The target is a transcriptional repressor from Betaproteobacteria.

Target sequence: MAFVYCMDEQRNYCFSLSRFPDEQRIEVMVRDQLVCKVDDVSMTLDGRTMRVALDSTVAARLDGESSYVIELNATEEDLLGVRAALQKIFEGRSGLRIVESGER

Starting minibinder sequence: MKKKEKKKKKLLIELKKIIKEVREEGPENGEEFLERVIERLEKKKLLIDDDFEVQIKEAGTGSEDSSSFVLFFSVEDKEKKLKK

This is the structural model for those sequences.
Amino acid sequence: MAFVYCMDEQRNYCFSLSRFPDEQRIEVMVRDQLVCKVDDVSMTLDGRTMRVALDSTVAARLDGESSYVIELNATEEDLLGVRAALQKIFEGRSGLRIVESGER
Amino acid sequence: MKKKEKKKKKLLIELKKIIKEVREEGPENGEEFLERVIERLEKKKLLIDDDFEVQIKEAGTGSEDSSSFVLFFSVEDKEKKLKK
């Protein structure tokens, strides 16, 4: 079980992913109220950059936004916690890609 | 549904409610936001459990004048101790 909640105060906008312990689908929520359960999401964690891409169908069921780039200000230790949360959300799914520092 | 799974599910449901409440209060930054979330979880006795550990952290995206941030929440099962 895990939850990642991204808040952009200047845009008054939030984006989140969650996975309930007995659930096969990932829950996408935007703006604290628009919810869509999906089988997978395209997400890349590359260093401190999270990139999310939603299918156009999923975006249309939400608010139309299909692409998110979130820059993190986190220690290496905190990044391990971020990875653990994402791995739990994407358990059994193929949409998560974590780029290791040694990958080129 | 097992009791441990019900507790985890309740925790996530309550966390989402608490986050919405705290967002409406308008905290100054991600650190203050997280502090308020943790306070509410502690009052509800949701952070401490014998069967699992709760991880919740915040990462900022800018200066202290920005309230843009990311919260990361996960739960890990505790292994049973092999003593006694």
């Amino acid at each position: 079980m895990a939850f990642v909640y991204c808040m952009d105060e200047q845009r008054n906008y939030c984006f989140s992913l969650s996975r309930f312990p007995d659930e096969q689908r990932i829950e996408v929520m935007v703006r604290d109220q628009l919810v869509c359960k999906v089988d997978d999401v395209s997400m890349t964690l590359d260093g401190r950059t999270m990139r999310v891409a939603l299918d156009s169908t999923v975006a249309a069921r939400l608010d139309g936004e299909s692409s998110y780039v979130i820059e993190l200000n986190a220690t290496e230790e905190d990044l391990l916690g971020v990875r653990a949360a994402l791995q739990k959300i994407f358990e059994g799914r193929s949409g998560l890609r974590i780029v290791e520092s040694g990958e080129r | 549904m097992k009791k441990k799974e019900k507790k985890k599910k309740k925790l996530l449901i309550e966390l989402k409610k608490i986050i919405k409440e705290v967002r409406e209060e308008g905290p100054e930054n991600g650190e203050e936001f997280l502090e308020r979330v943790i306070e509410r979880l502690e009052k509800k006795k949701l952070l401490i459990d014998d069967d699992f550990e709760v991880q919740i952290k915040e990462a900022g995206t800018g200066s202290e004048d920005s309230s843009s941030f990311v919260l990361f929440f996960s739960v890990e099962d505790k292994e049973k101790k092999l003593k006694k």

All structures and binding effects described here come from computational prediction, and none is measured.

Carrying E58P and F72Q, the binder is predicted to bind far worse than the starting design. F72, on the binder's second strand, rests against the target's hydrophobic V4, M50, L72 and V82, whereas glutamine meets only target G81. Binder position 58 hardly reaches the target either way, but proline could disturb the first strand, so either mutation may be responsible. Both are dropped.

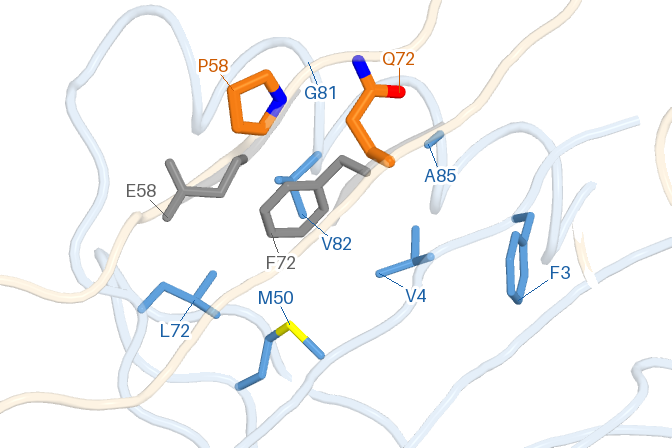
F72Q and E58P are shown with target V4, M50, L72 and V82, with old side chains gray, new ones orange and target residues blue. Throughout, dashed lines are the polar contacts of just the one model drawn; only those that persist from model to model count as bonds in the text.

For the K8M and E76D variant, predicted affinity falls relative to the starting design. Methionine on the first helix keeps the lysine's contacts with target M1 and P21. On the second strand, the shorter aspartate retains the salt bridge to target K88 but stops packing against it. These modest changes leave the cause unclear, and neither mutation is kept.

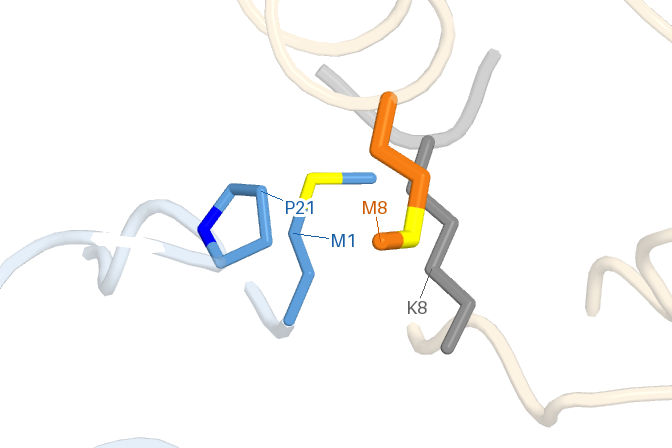
K8M is shown with target M1 and P21.

Computationally, the binder carrying A59I and S67G binds more favorably than the starting design. Alanine on the first strand only grazes the target, while isoleucine packs against target L72, N73, A74 and D78, plausibly filling unused space. Glycine in the binder's loop gives up the serine's hydrogen bond to target E9. Their separate effects are unknown, and both are carried forward in the best design so far.

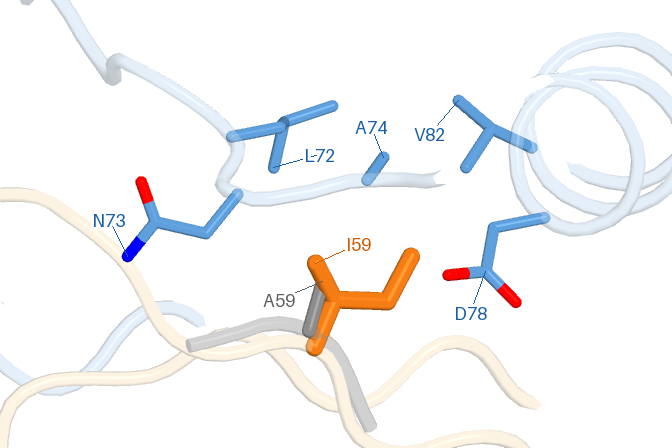
A59I is shown with target L72, N73, A74 and D78.

The modeled complex suggests that L11I with L71E greatly loosens binding versus the best design so far. Isoleucine on the first helix loses the leucine's contact with target M1. Glutamate on the second strand preserves the backbone hydrogen bond to target Y5 but no longer packs on it, and a charge probably suits that aromatic surface poorly. Both are discarded.

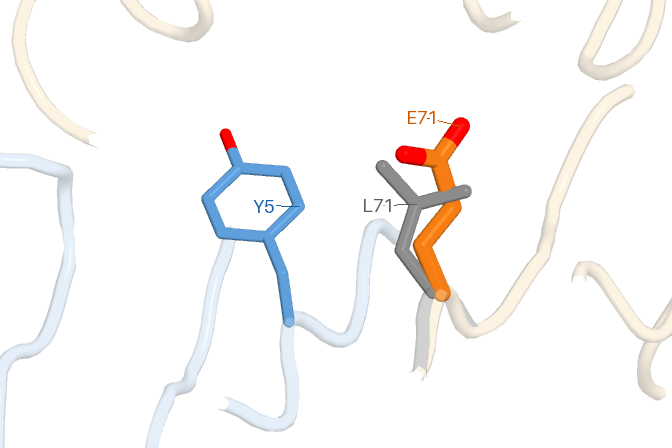
L71E is shown with target Y5.

Carrying L12A and S68Y, the binder is expected to bind far worse than the best design so far. L12 on the first helix touches target M1, F3, S18 and F20, and alanine cannot reach F3 or S18. The loop tyrosine adds packing against target D8, I70 and E71, and hydrogen-bonds to the backbone of E71 instead of E9. New contacts evidently do not guarantee improvement, and the pair is dropped.

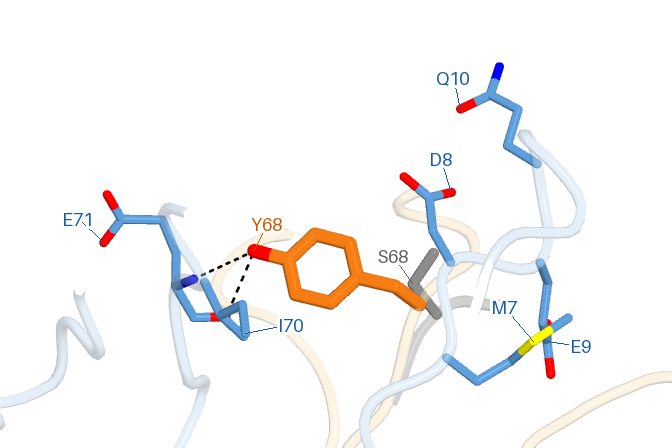
S68Y is shown with target D8, E9, I70 and E71.

For the K9R, D65S and S74N variant, computed affinity stays about level with the best design so far. Arginine on the first helix gains a salt bridge to target E23 but also approaches the positive target K37, effects that may cancel. Binder loop position 65 has no lasting target contact. On the second strand, N74 keeps target A85 and loses A2 and K88. None is adopted.

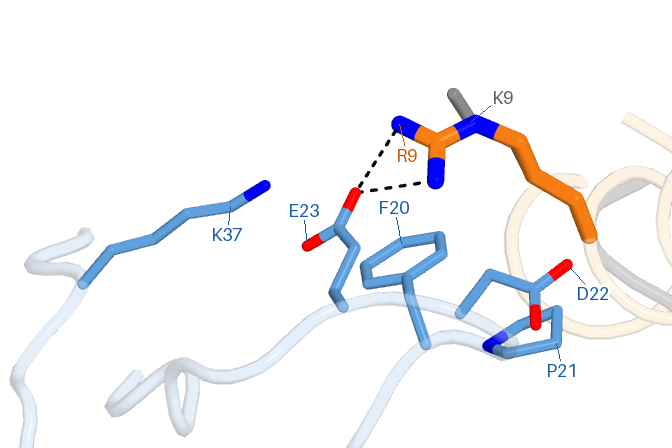
K9R is shown with target F20, P21, E23 and K37.

Computationally, the binder carrying K16H, R23Q and F72I binds much less favorably than the best design so far. On the first helix, H16 loses the salt bridge to target E27 and the hydrogen bond to S18. Q23 likewise loses target D32 and N12, bonding to Y5 instead. The binder's I72 keeps only target V4 and V82. Removing positive charges that face acidic residues is a plausible cost, though no mutation is isolated. All are dropped.

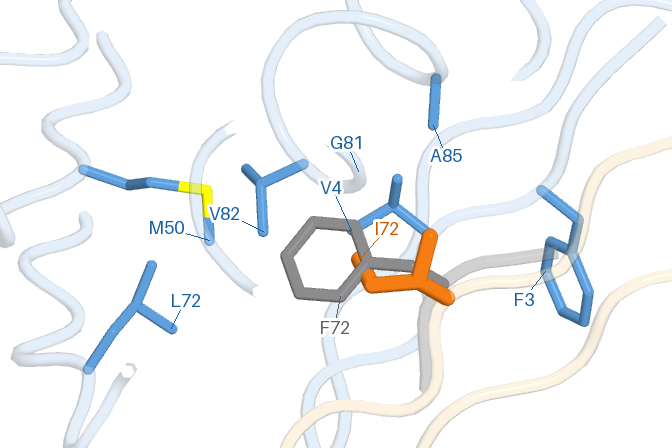
F72I is shown with target V4, M50, L72, V82 and A85.

The modeled complex suggests that K9V, F73L and S74N together tighten binding versus the best design so far. Valine preserves the helix's packing on the nonpolar target F20 and P21. On the second strand, L73 keeps its backbone hydrogen bond to target F3 but loses side-chain packing, while binder L71 now reaches F3. Binder N74 touches only target K88. The contacts do not readily explain the gain. All three mutations join the best design so far.

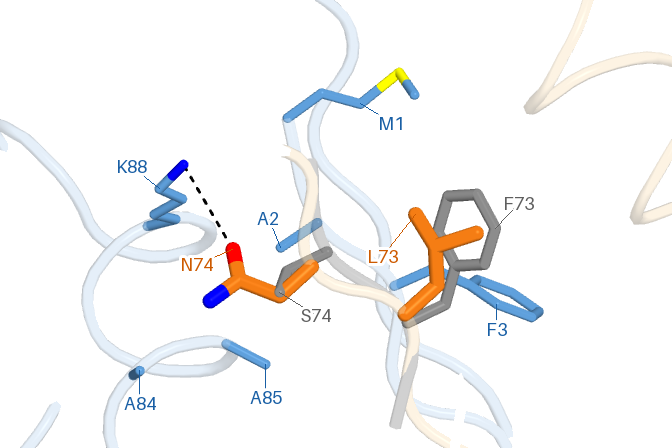
S74N and F73L are shown with target M1, F3, A85 and K88.

Carrying V9R, D65S and F72V, the binder is predicted to bind much like the best design so far. Arginine again pairs with target E23, and binder position 65 still makes no steady contact. Valine at 72 holds target V82 but lets go of G81 and A85. A smaller hydrophobic residue thus seems tolerable here, although the new salt bridge could mask a loss. None is kept.

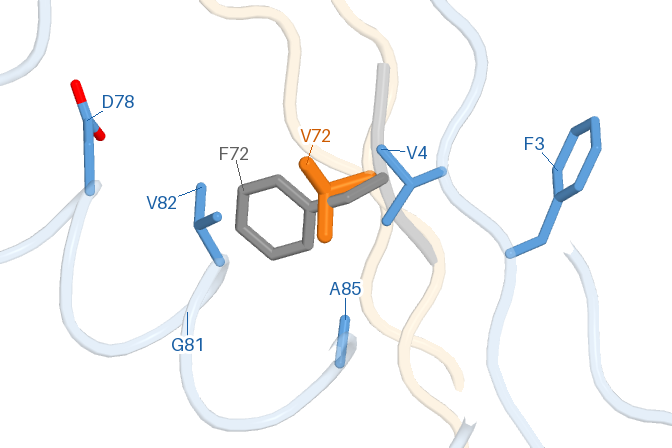
F72V is shown with target G81, V82 and A85.

For the E39K and G62K variant, predicted affinity is about equal to that of the best design so far. Position 39, on the binder's second helix, makes no stable target contact with either charge. The loop lysine keeps the glycine's backbone hydrogen bond to target E71 and adds packing on L72 and N73, without evident benefit. Neither is adopted.

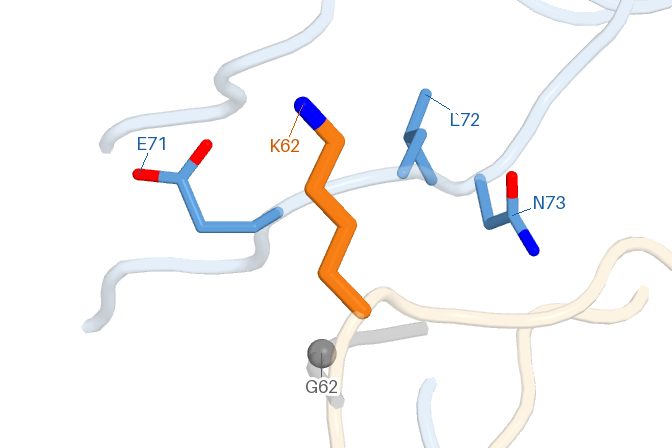
G62K is shown with target E71, L72 and N73.

Computationally, the binder carrying E5R, S66A and V75A binds less favorably than the best design so far. Arginine on the first helix turns a like-charge encounter with target D22 into a salt bridge, and binder loop position 66 still only brushes target E9. On the second strand, A75 keeps its backbone pairing with target M1 but loses packing there and a backbone hydrogen bond to target K88. Those losses may outweigh the better charge match, and the set is dropped.

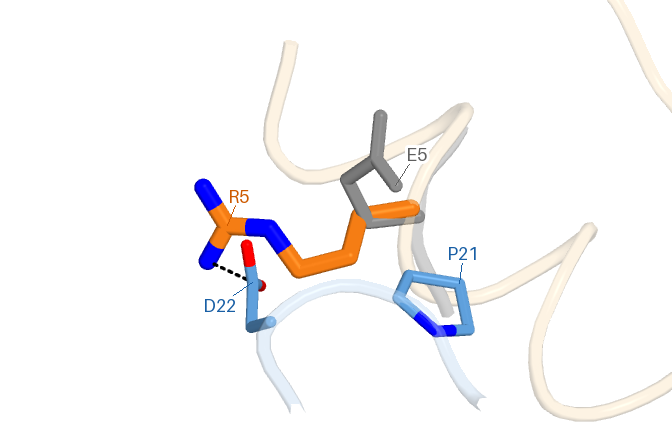
E5R is shown with target P21 and D22.

The modeled complex suggests that E5M with L11M loosens binding versus the best design so far. On the first helix, M5 removes the negative charge near target D22, and M11 still touches target M1. Binder N74 loses its packing on target K88, but the contacts offer no clear cause. Neither mutation is kept.

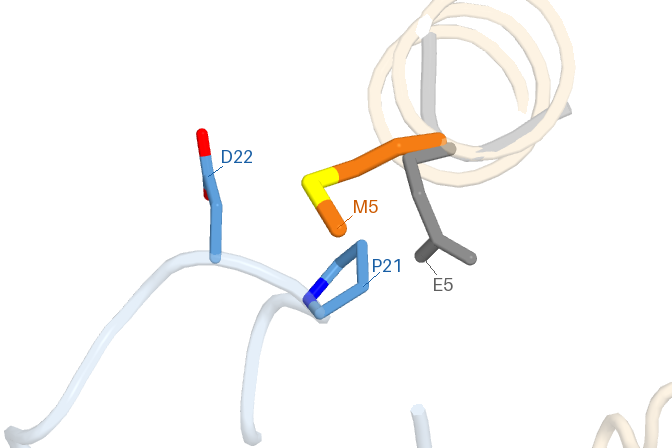
E5M is shown with target P21 and D22.

Carrying L12D and K16H, the binder is expected to bind far worse than the best design so far. Aspartate leaves the target's F3 and F20 rings, contacting M1 and P21, while histidine gives up the lysine's bonds to target S18 and E27. The helix loses both hydrophobic packing and charge pairing, and either could matter. Both mutations are discarded.

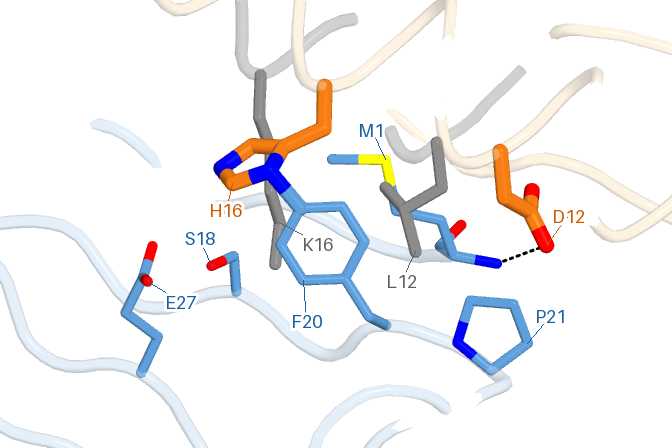
L12D and K16H are shown with target M1, S18, F20 and E27, with the old binder laid onto the new pose.

For the L12F and R23K variant, computed affinity falls sharply relative to the best design so far. Phenylalanine keeps the leucine's partners and also reaches target S18, while binder K16 loses target S18 and F3, and binder I13 loses target F20. The larger ring may be crowding its neighbors. Lysine retains the salt bridge to target D32 but loses the hydrogen bond to the backbone of target N12, which may also contribute. The pair is dropped.

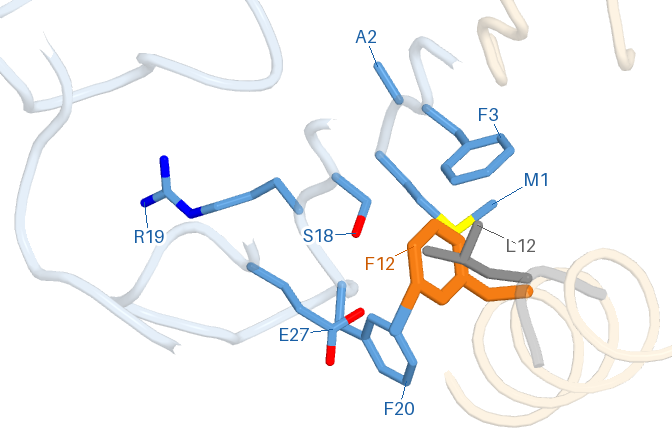
L12F is shown with target M1, F3, S18 and F20.

Computationally, the binder carrying K20R, S66D and E76M binds comparably to the best design so far. Arginine on the first helix lies against target D32 as lysine does, and the loop aspartate only skims target E9 and Q10. Methionine forfeits the salt bridge to target K88, which suggests that this pairing is dispensable. None is adopted.

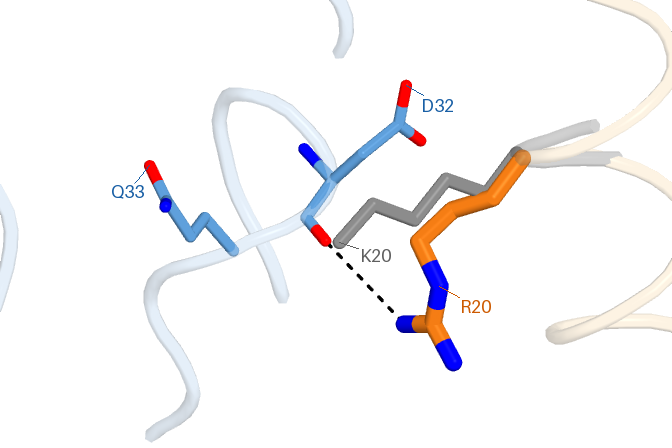
K20R is shown with target D32 and Q33.

Modeling suggests that K16E, S63M and L73K greatly loosen binding versus the best design so far. No reliable bound arrangement emerges, so the new contacts are unknown. Glutamate would put a negative charge near target E27, and lysine a positive one near the hydrophobic target F3, both plausibly unfavorable. Binder S63, in a loop, has no steady contact to lose. All are dropped.

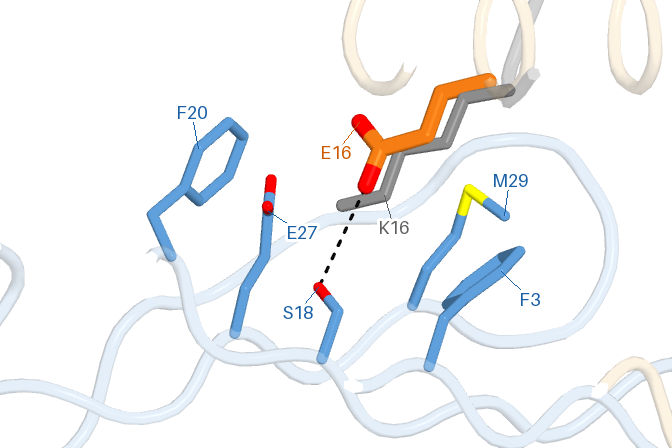
K16E is shown with target F3, S18, E27 and M29.

The best design overall carries K9V, A59I, S67G, F73L and S74N. It is predicted to bind better than the starting design, and its interface is modeled with confidence.

Final sequence: MKKKEKKKVKLLIELKKIIKEVREEGPENGEEFLERVIERLEKKKLLIDDDFEVQIKEIGTGSEDSGSFVLFLNVEDKEKKLKK

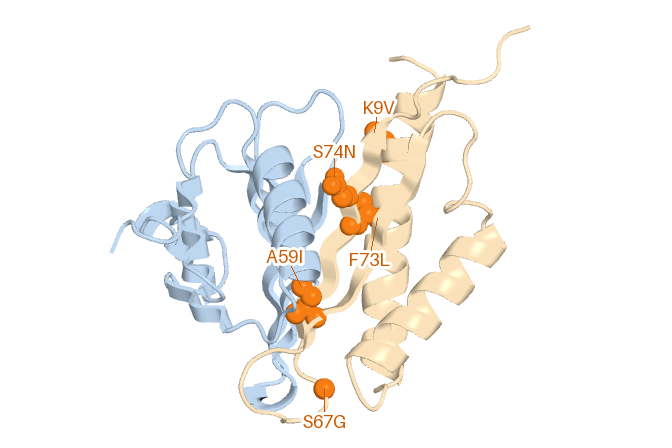
The whole final complex is shown with the target pale blue, the binder pale orange and the side chains that differ from the start as orange spheres.

The predictions favor a binder whose second strand pairs along the target's backbone, with binder positions 69, 71, 73 and 75 bonding to target M7, Y5, F3 and M1. They favor hydrophobic side chains at binder 71, 72 and 75, although neither 72 nor 73 has to be aromatic. On the first strand they favor isoleucine at 59, introduced together with glycine at 67.

On the first helix, the preferred designs keep leucine at 11 against target M1, leucine at 12 against target F3 and F20, lysine at 16 for target E27 and S18, and arginine at 23 for target D32 and N12. Binder position 9 is more permissive. The predictions disfavor designs that shrink, enlarge or charge binder L12, replace K16 or R23, or put polar or charged side chains at 71 to 73. Because every design changes several residues at once, each of these preferences remains an inference.